# Reshaping a minibinder for uroporphyrinogen decarboxylase

Our target is a bacterial uroporphyrinogen decarboxylase, an enzyme of heme biosynthesis. The site combines a helical patch, partly hydrophobic and partly charged, with loops that carry several basic side chains.

Here is the target: MKDSIFLKALDQKINSVPPVWFMRQAGRYLPEYQAIRKNYTNFLDMCKQPRTCAELALQPIERFKLDASILFSDILTIPDALNLGLAFHEGEGPKFSRPISSPEDIKNLQAFDVNALDYVFKAVEETKNILPRDLPLIGFCGSPWTLAAYSIEGGGSKNFSKTKNFMADHPDALEELLEILTDACYEYLKQQVLSGVNALQIFDSWADLLLIEELDKFSLRYTHKLVQLLKQDSVTSGTPIILFEKAPKKRIVDIAFDGISCMSLHWQEDIGHVANDLKNRFSIQGNLNPKILLGSDELIWRETRKICTQMNDFPGFIFNLGHGITPDINPAKVMIMIEATRA

And here is our starting design, a 94-residue minibinder: QTEEDLQEVESLFEQIVSHDPNSEEFASYYDQFVQFVSDLPDSGDLTKEVNKSIIQSYLAILDYLADNGGDPDYYAIKFNFHEVLDDDDDDYDF

The predicted pose of the binder on its target:
Amino acid sequence: MKDSIFLKALDQKINSVPPVWFMRQAGRYLPEYQAIRKNYTNFLDMCKQPRTCAELALQPIERFKLDASILFSDILTIPDALNLGLAFHEGEGPKFSRPISSPEDIKNLQAFDVNALDYVFKAVEETKNILPRDLPLIGFCGSPWTLAAYSIEGGGSKNFSKTKNFMADHPDALEELLEILTDACYEYLKQQVLSGVNALQIFDSWADLLLIEELDKFSLRYTHKLVQLLKQDSVTSGTPIILFEKAPKKRIVDIAFDGISCMSLHWQEDIGHVANDLKNRFSIQGNLNPKILLGSDELIWRETRKICTQMNDFPGFIFNLGHGITPDINPAKVMIMIEATRA
Amino acid sequence: QTEEDLQEVESLFEQIVSHDPNSEEFASYYDQFVQFVSDLPDSGDLTKEVNKSIIQSYLAILDYLADNGGDPDYYAIKFNFHEVLDDDDDDYDF
């Protein structure tokens, strides 16, 4: 494990080529994923099969020879364990049958029981059993804000209007929910570390919904608290943490904080500019726009090489997409990208 | 509607790639392409076909710029592809 170029990059070491993995690398764009997925009418039932999750996580490793694997799980496991009633419908994505709609709903939440998510921790164990011995496994969760936004909205949305109204009408109740979710995220990530993950990624995917004052108050404060809980615990304090932050209204240098090992950048960020700001303080992961993978081989090669060249002398660079891969992308195009990172 | 939007994307693309990347005409048609994309409604009609056409045209314009002495980085920033072509396929498995 100590010879992993991925873990070396998280420790701000220079590698001769950057490690590469990418968000949603196990997913619908792969024919082998579809072959397993079609055996389940309910996506969540598939996620509750630890051996199946391990097989899914391995698929992109076998196809692309990536430098890291990531736990195959849904991002909304914690809200589901709080009895919000998570389900998936084709073409609609996640829905909660019992979303948070009032302060009373928060007061009536059942206590978080991390053991309700034992299937996730078993999936970590099964994945470690079948991965190459020296390949790191990434655990993850959504940020407290991201989980709150989904919990209040009741599912995916482009504008999160219910969440914004709840924030405006009930800011103290929102903070009560964020405290609950912060503690739940901590317990959840701790169990992933105990089960064998080598790094953690926190996805703050909906921070772009927030004005700067709201970002500080409702997102970053609770991400800070979560990271501090992890760094104060001897089980988790040695595990590197990657923060994916989609917050275009605030500079990445002003978001990054002690306790984070690596900032993962959305594709809208200028990675070269961020590198100048973060040099010798944080590792950087990112940030090719996944839609580039819909283009020509020449475009993919050029745009991938541009990022790698910009980051050539940056200690601790990990190549990734700036958002999750999408189902319309041809795996052969991904291979062009992988080859370009190693050119 | 959808057919009219597809025709407009194709027309703007053809105008863009028929001009020198360093010309005022190129910049003007590119601005019109950006404005057209920005003005598209986010209604539930069949925008997948139009969105695909927009993405393909944009990527081809970047190749055209690279191949013909233009500045693809300048036009990628000016287009602000990400803010006008919202990626909304996060509603499935992680």

Every structure and binding effect here comes from computation rather than measurement. We compare each variant with the current lead, the best design so far, on which it is built. Edits are always to the binder.

## D87S

We begin in a binder loop, where D87, which has no steady target contact, becomes serine. Set against the starting design, the variant's predicted affinity comes out behind.

The pose shifts. S87 rests against target G91 and forms a backbone-to-backbone hydrogen bond with it, while binder F94 leaves target F140. The new contact may not repay the rearrangement, and we keep the start.

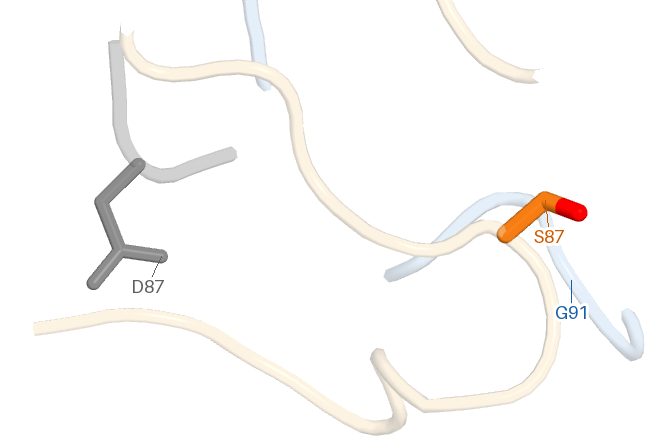
D87S beside target G91, with the old binder laid onto the new pose, the old side chain gray, the new one orange and the target residue blue. Dashes in these pictures mark polar contacts in a single prediction; the discussion ignores those that don't recur across predictions.

## D5N

D5, in the binder's first helix, has no regular partner on the target, and asparagine removes its charge. This variant shows a predicted gain in affinity.

N5 finds no partner either, but the pose moves. Binder D89 gains a salt bridge to target R28, binder D91 and D93 settle against target R28 and F72 respectively, and binder F94 leaves target F140. Any benefit is presumably indirect. We carry D5N forward.

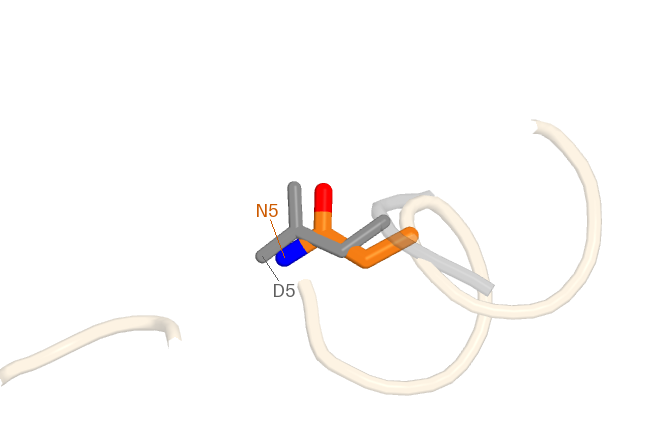
D5N, with no target residue near enough to draw.

## D87S on the D5N background

Now we put serine at position 87 of the current lead, where the aspartate still lacks a steady contact. Think of D87S as a predicted downgrade to binding.

S87 only grazes target K158. Binder D67 moves away from the like-charged target E298, but binder D93 loses its packing against target F43, which may matter more. D87 stays.

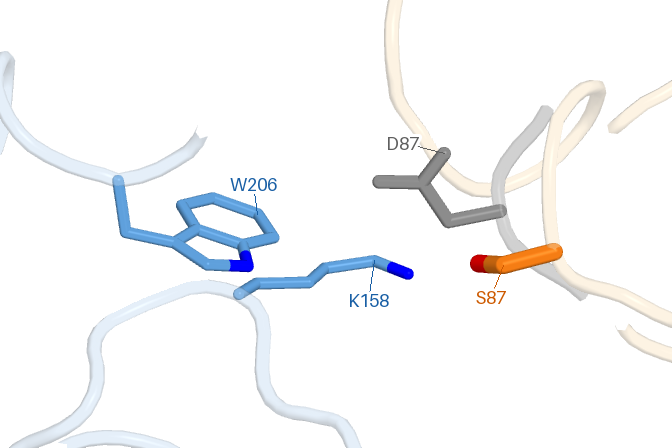
D87S with target K158 and W206.

## Y92D

Binder Y92, a loop residue lying against target F88, becomes aspartate. The computed verdict on this variant is an impaired binder.

D92 makes a backbone hydrogen bond to target R24, and binder A66 and D73 gain packing against target R302 and K306. However, the binder loses D89's salt bridge to target R28 and D93's contact with target F43. Those losses, along with the aromatic ring, plausibly outweigh the gains. We keep Y92.

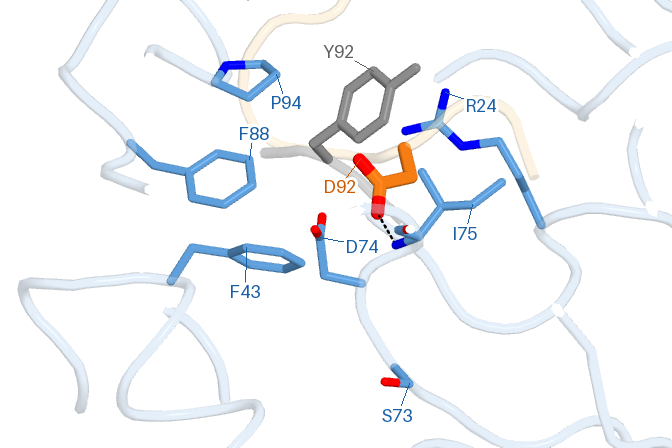
Y92D among target residues including R24, F43 and F88.

## P41E

P41, in binder helix 2, makes no lasting contact with the target and becomes glutamate. Against the current lead, the modelled affinity comes out ahead.

The pose shifts, yet E41 makes no lasting contact either, so the contacts don't explain the result. Replacing a proline might help the helix form. P41E joins D5N in the current lead.

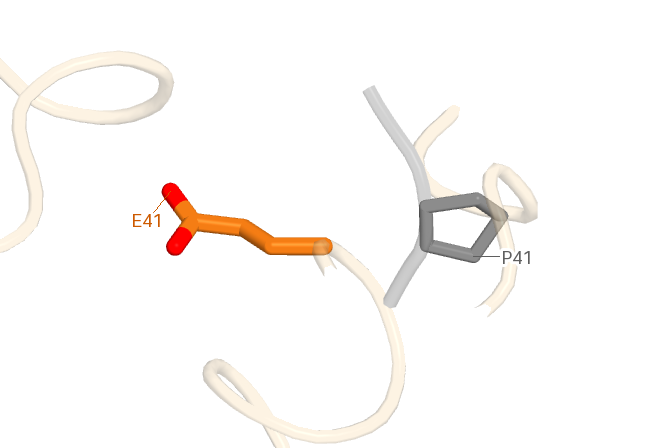
P41E, with no target residue close enough to show.

## D88W

In the current lead, loop residue D88 forms a salt bridge with target K246 and leans on target H323. With tryptophan there, the prediction is essentially no change in affinity.

W88 merely brushes target K158, and binder N80 loses its hydrogen bond to target Q268. Apparently the old contacts are dispensable, or something offsets their loss. The current lead stands.

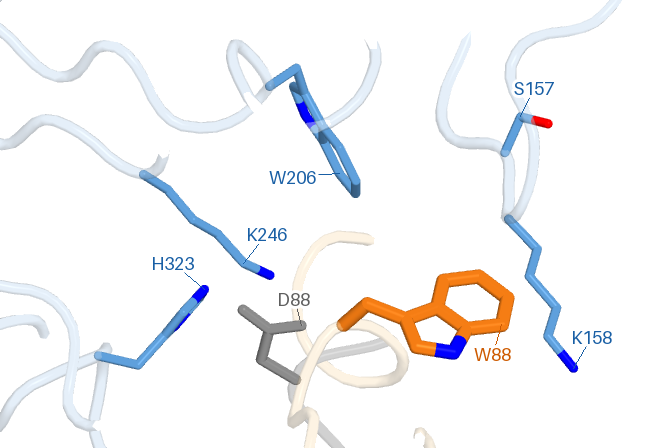
D88W with target residues including K158, K246 and H323.

## I55F

In binder helix 3, I55 rests against target K291, and we swap it for phenylalanine. I55F appears strongly detrimental to predicted binding.

No reliable pose emerges, so we have no new contacts to read. A likely reason is that isoleucine fits along the lysine's hydrocarbon stem, where a broad, rigid ring cannot. I55 stays.

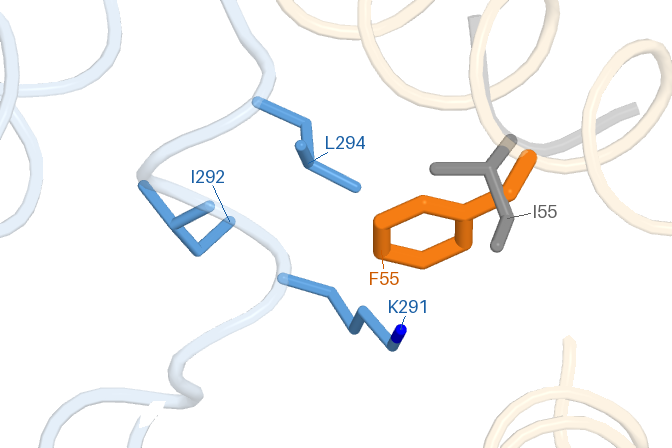
I55F with target K291, I292 and L294.

## Y30F, P72E and D87S

This variant combines Y30F in helix 2, P72E in helix 4 and D87S in the loop. Neither Y30 nor P72 steadily touches the target, while D87 now has a salt bridge to target K291. Think of the combination as a large downgrade to predicted binding.

In a shifted pose, E72 pairs with target R302 but sits near the like-charged E303. F30 and S87 have no steady partners. Binder I55 and F94 gain packing, while binder N80 and L85 lose target Q268 and W267. Loosening that target loop could be costly, but we cannot blame any single edit. The variant is set aside.

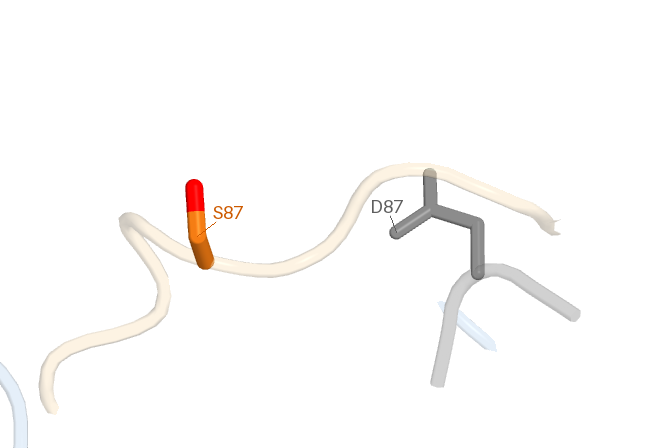
D87S, with the old binder laid onto the new pose and no target residue near enough to draw.

## L59V

Binder L59, in helix 3, nestles among target I292, L294, G295 and L299. We shorten it to valine, and the computed verdict is a severely impaired binder.

The binder can no longer be placed with confidence. Valine probably falls short of filling this hydrophobic patch, and it suits helices less well. We keep leucine.

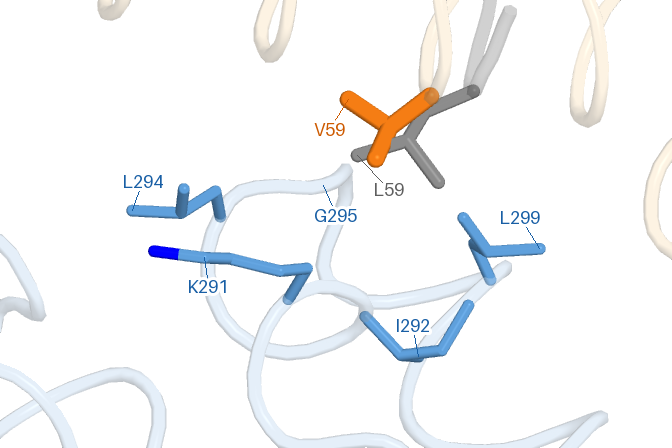
L59V with target K291, I292, L294, G295 and L299.

## D63P, D73Q and F94Q

Binder D63, in helix 3, hydrogen-bonds to target S296 and forms a salt bridge with target R302. Binder D73, in helix 4, pairs with target K306 near target E303, and the binder's terminal F94 lies against target R28. They become proline, glutamine and glutamine. Predicted affinity comes out far behind the current lead.

There is no trustworthy pose to inspect. Proline may distort helix 3, and the salt bridges lose their acidic partners, but we cannot separate the edits' effects. None is kept.

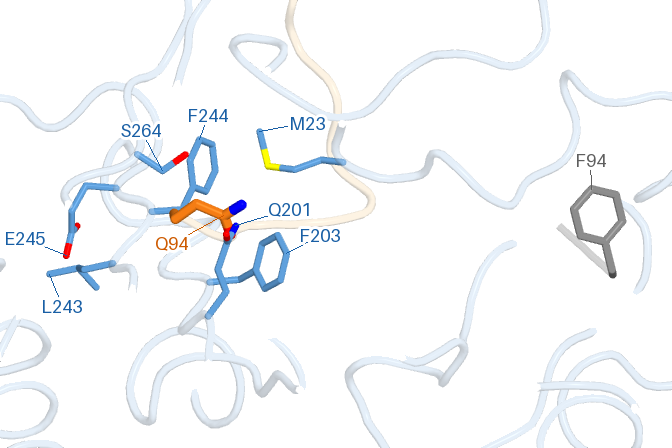
F94Q, with the variant laid onto the earlier design's pose, among target residues including M23, F203 and L243.

## L59P

We return to binder L59, packed against target I292, L294, G295 and L299, and substitute proline. This variant shows a large loss in computed affinity.

No convincing pose results. As with valine, leucine's reach into the patch is probably lost, and proline may also kink the helix. The current lead is unchanged.

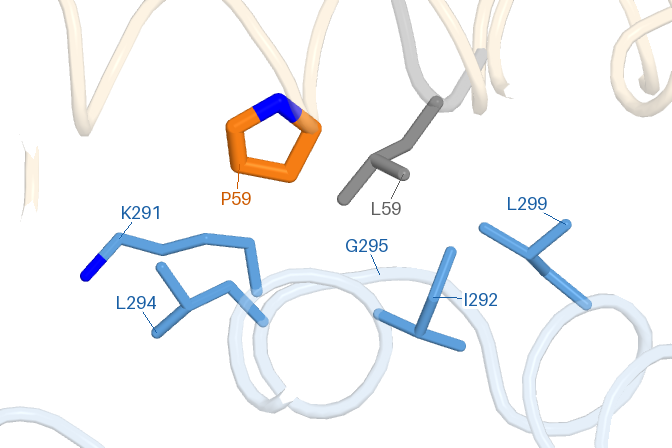
L59P with target K291, I292, L294, G295 and L299.

## Q56V, P72E and D87S

Here Q56V, in helix 3, accompanies P72E and D87S. Q56 and P72 lack steady target contacts, and D87 has its salt bridge to target K291. Together, the edits appear beneficial to predicted binding.

The pose shifts, and E72 again pairs with target R302 near E303. S87 makes a backbone hydrogen bond to target K291, while V56 has no steady partner. Binder D73 moves clear of target E303, and binder N80 loses target Q268.

The earlier combination, with Y30F in place of Q56V, fares far worse, so the shared edits alone don't explain the gain. Holding on to K291 may help, but the contacts don't reveal what positions 30 and 56 contribute. All three edits enter the current lead.

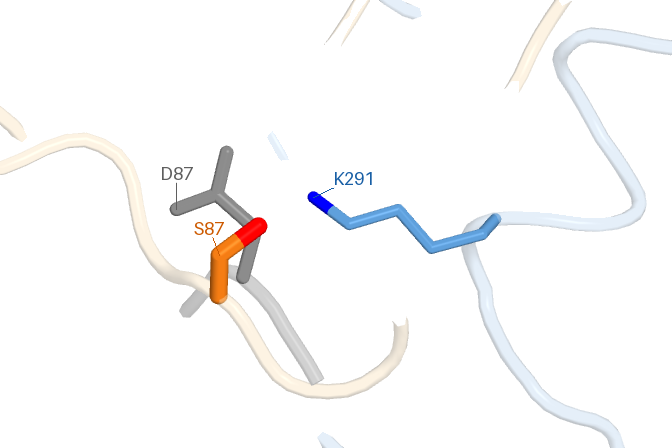
D87S with target K291.

## D63E

Binder D63 still hydrogen-bonds to target S296 and pairs with target R302. Glutamate keeps the charge and adds a methylene. Think of D63E as a major downgrade to modelled binding.

E63 retains the hydrogen bond, but loses the salt bridge and lands near the negative target E298. The extra length seems to misplace the charge. We keep D63.

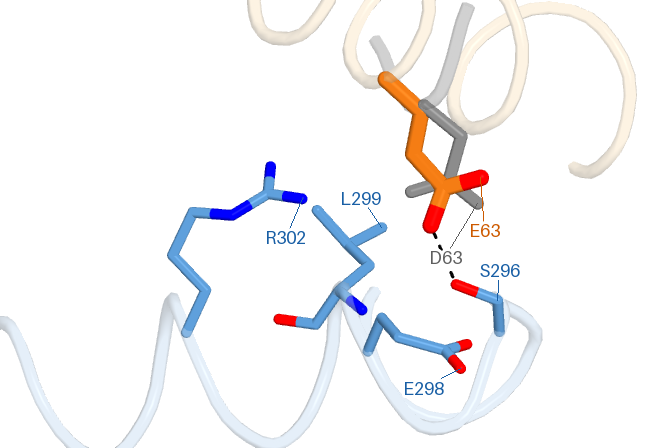
D63E with target S296, E298, L299 and R302.

## A66E, D86L and D88S

Binder A66, in helix 3, just reaches target R302, and binder D88 skims target H323 and T326. Binder D86, in helix 5, lies near the acidic target D208, forms a salt bridge with target K246, hydrogen-bonds to target H266 and W267, and rests against that tryptophan. With A66E, D86L and D88S together, the computed verdict is a greatly impaired binder.

In a shifted pose, E66 lies against target R302, S88 grazes target K158, and L86 keeps only the packing against W267. Binder Y74 and K78 gain polar contacts with target E303, but binder E72 loses its salt bridge. Losing D86's polar network is a plausible cause, though no variant isolates it. We keep none of these edits.

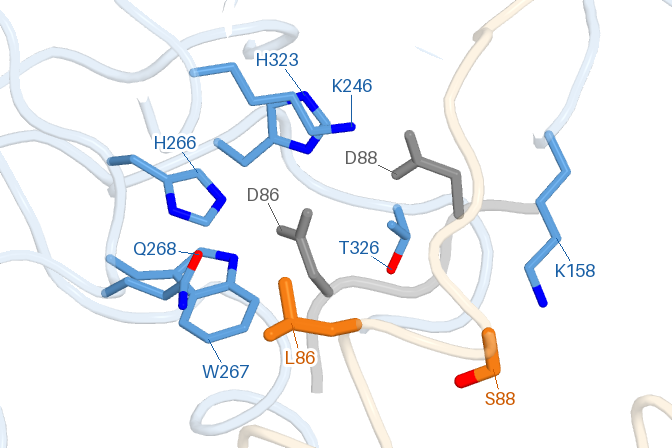
D86L and D88S with target residues including K158, K246, H266 and W267.

## What the predictions favor

The best design overall carries D5N, P41E, Q56V, P72E and D87S. Its predicted binding is far better than the start's, and its interface is modelled with confidence.

Here is its sequence: QTEENLQEVESLFEQIVSHDPNSEEFASYYDQFVQFVSDLEDSGDLTKEVNKSIIVSYLAILDYLADNGGDEDYYAIKFNFHEVLDSDDDDYDF

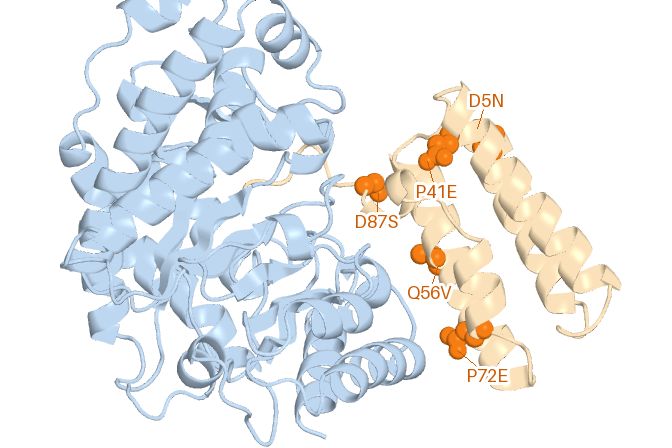
The whole final complex, with the target pale blue, the binder pale orange and side chains that differ from the start as orange spheres.

So what does this target want? The clearest evidence concerns binder helix 3. The predictions favor isoleucine at 55 against target K291, leucine at 59 in the hydrophobic patch, and a short aspartate at 63 reaching target S296 and R302.

Around that core, the favored design matches charges: binder K52, E72, D73, D86 and D89 pair with target D328, R302, K306, K246 and R28, respectively. Binder H82, L85 and D86 also hold the target loop from H266 to Q268 through hydrogen bonds and packing. These roles are less certain, since none of these positions is edited alone.

Away from the interface, the predictions favor N5 and E41, while serine at 87 is favored only as part of one combination. They argue against trading the aromatic Y92 for aspartate and, above all, against a bulky ring at 55, valine or proline at 59, or a longer acid at 63.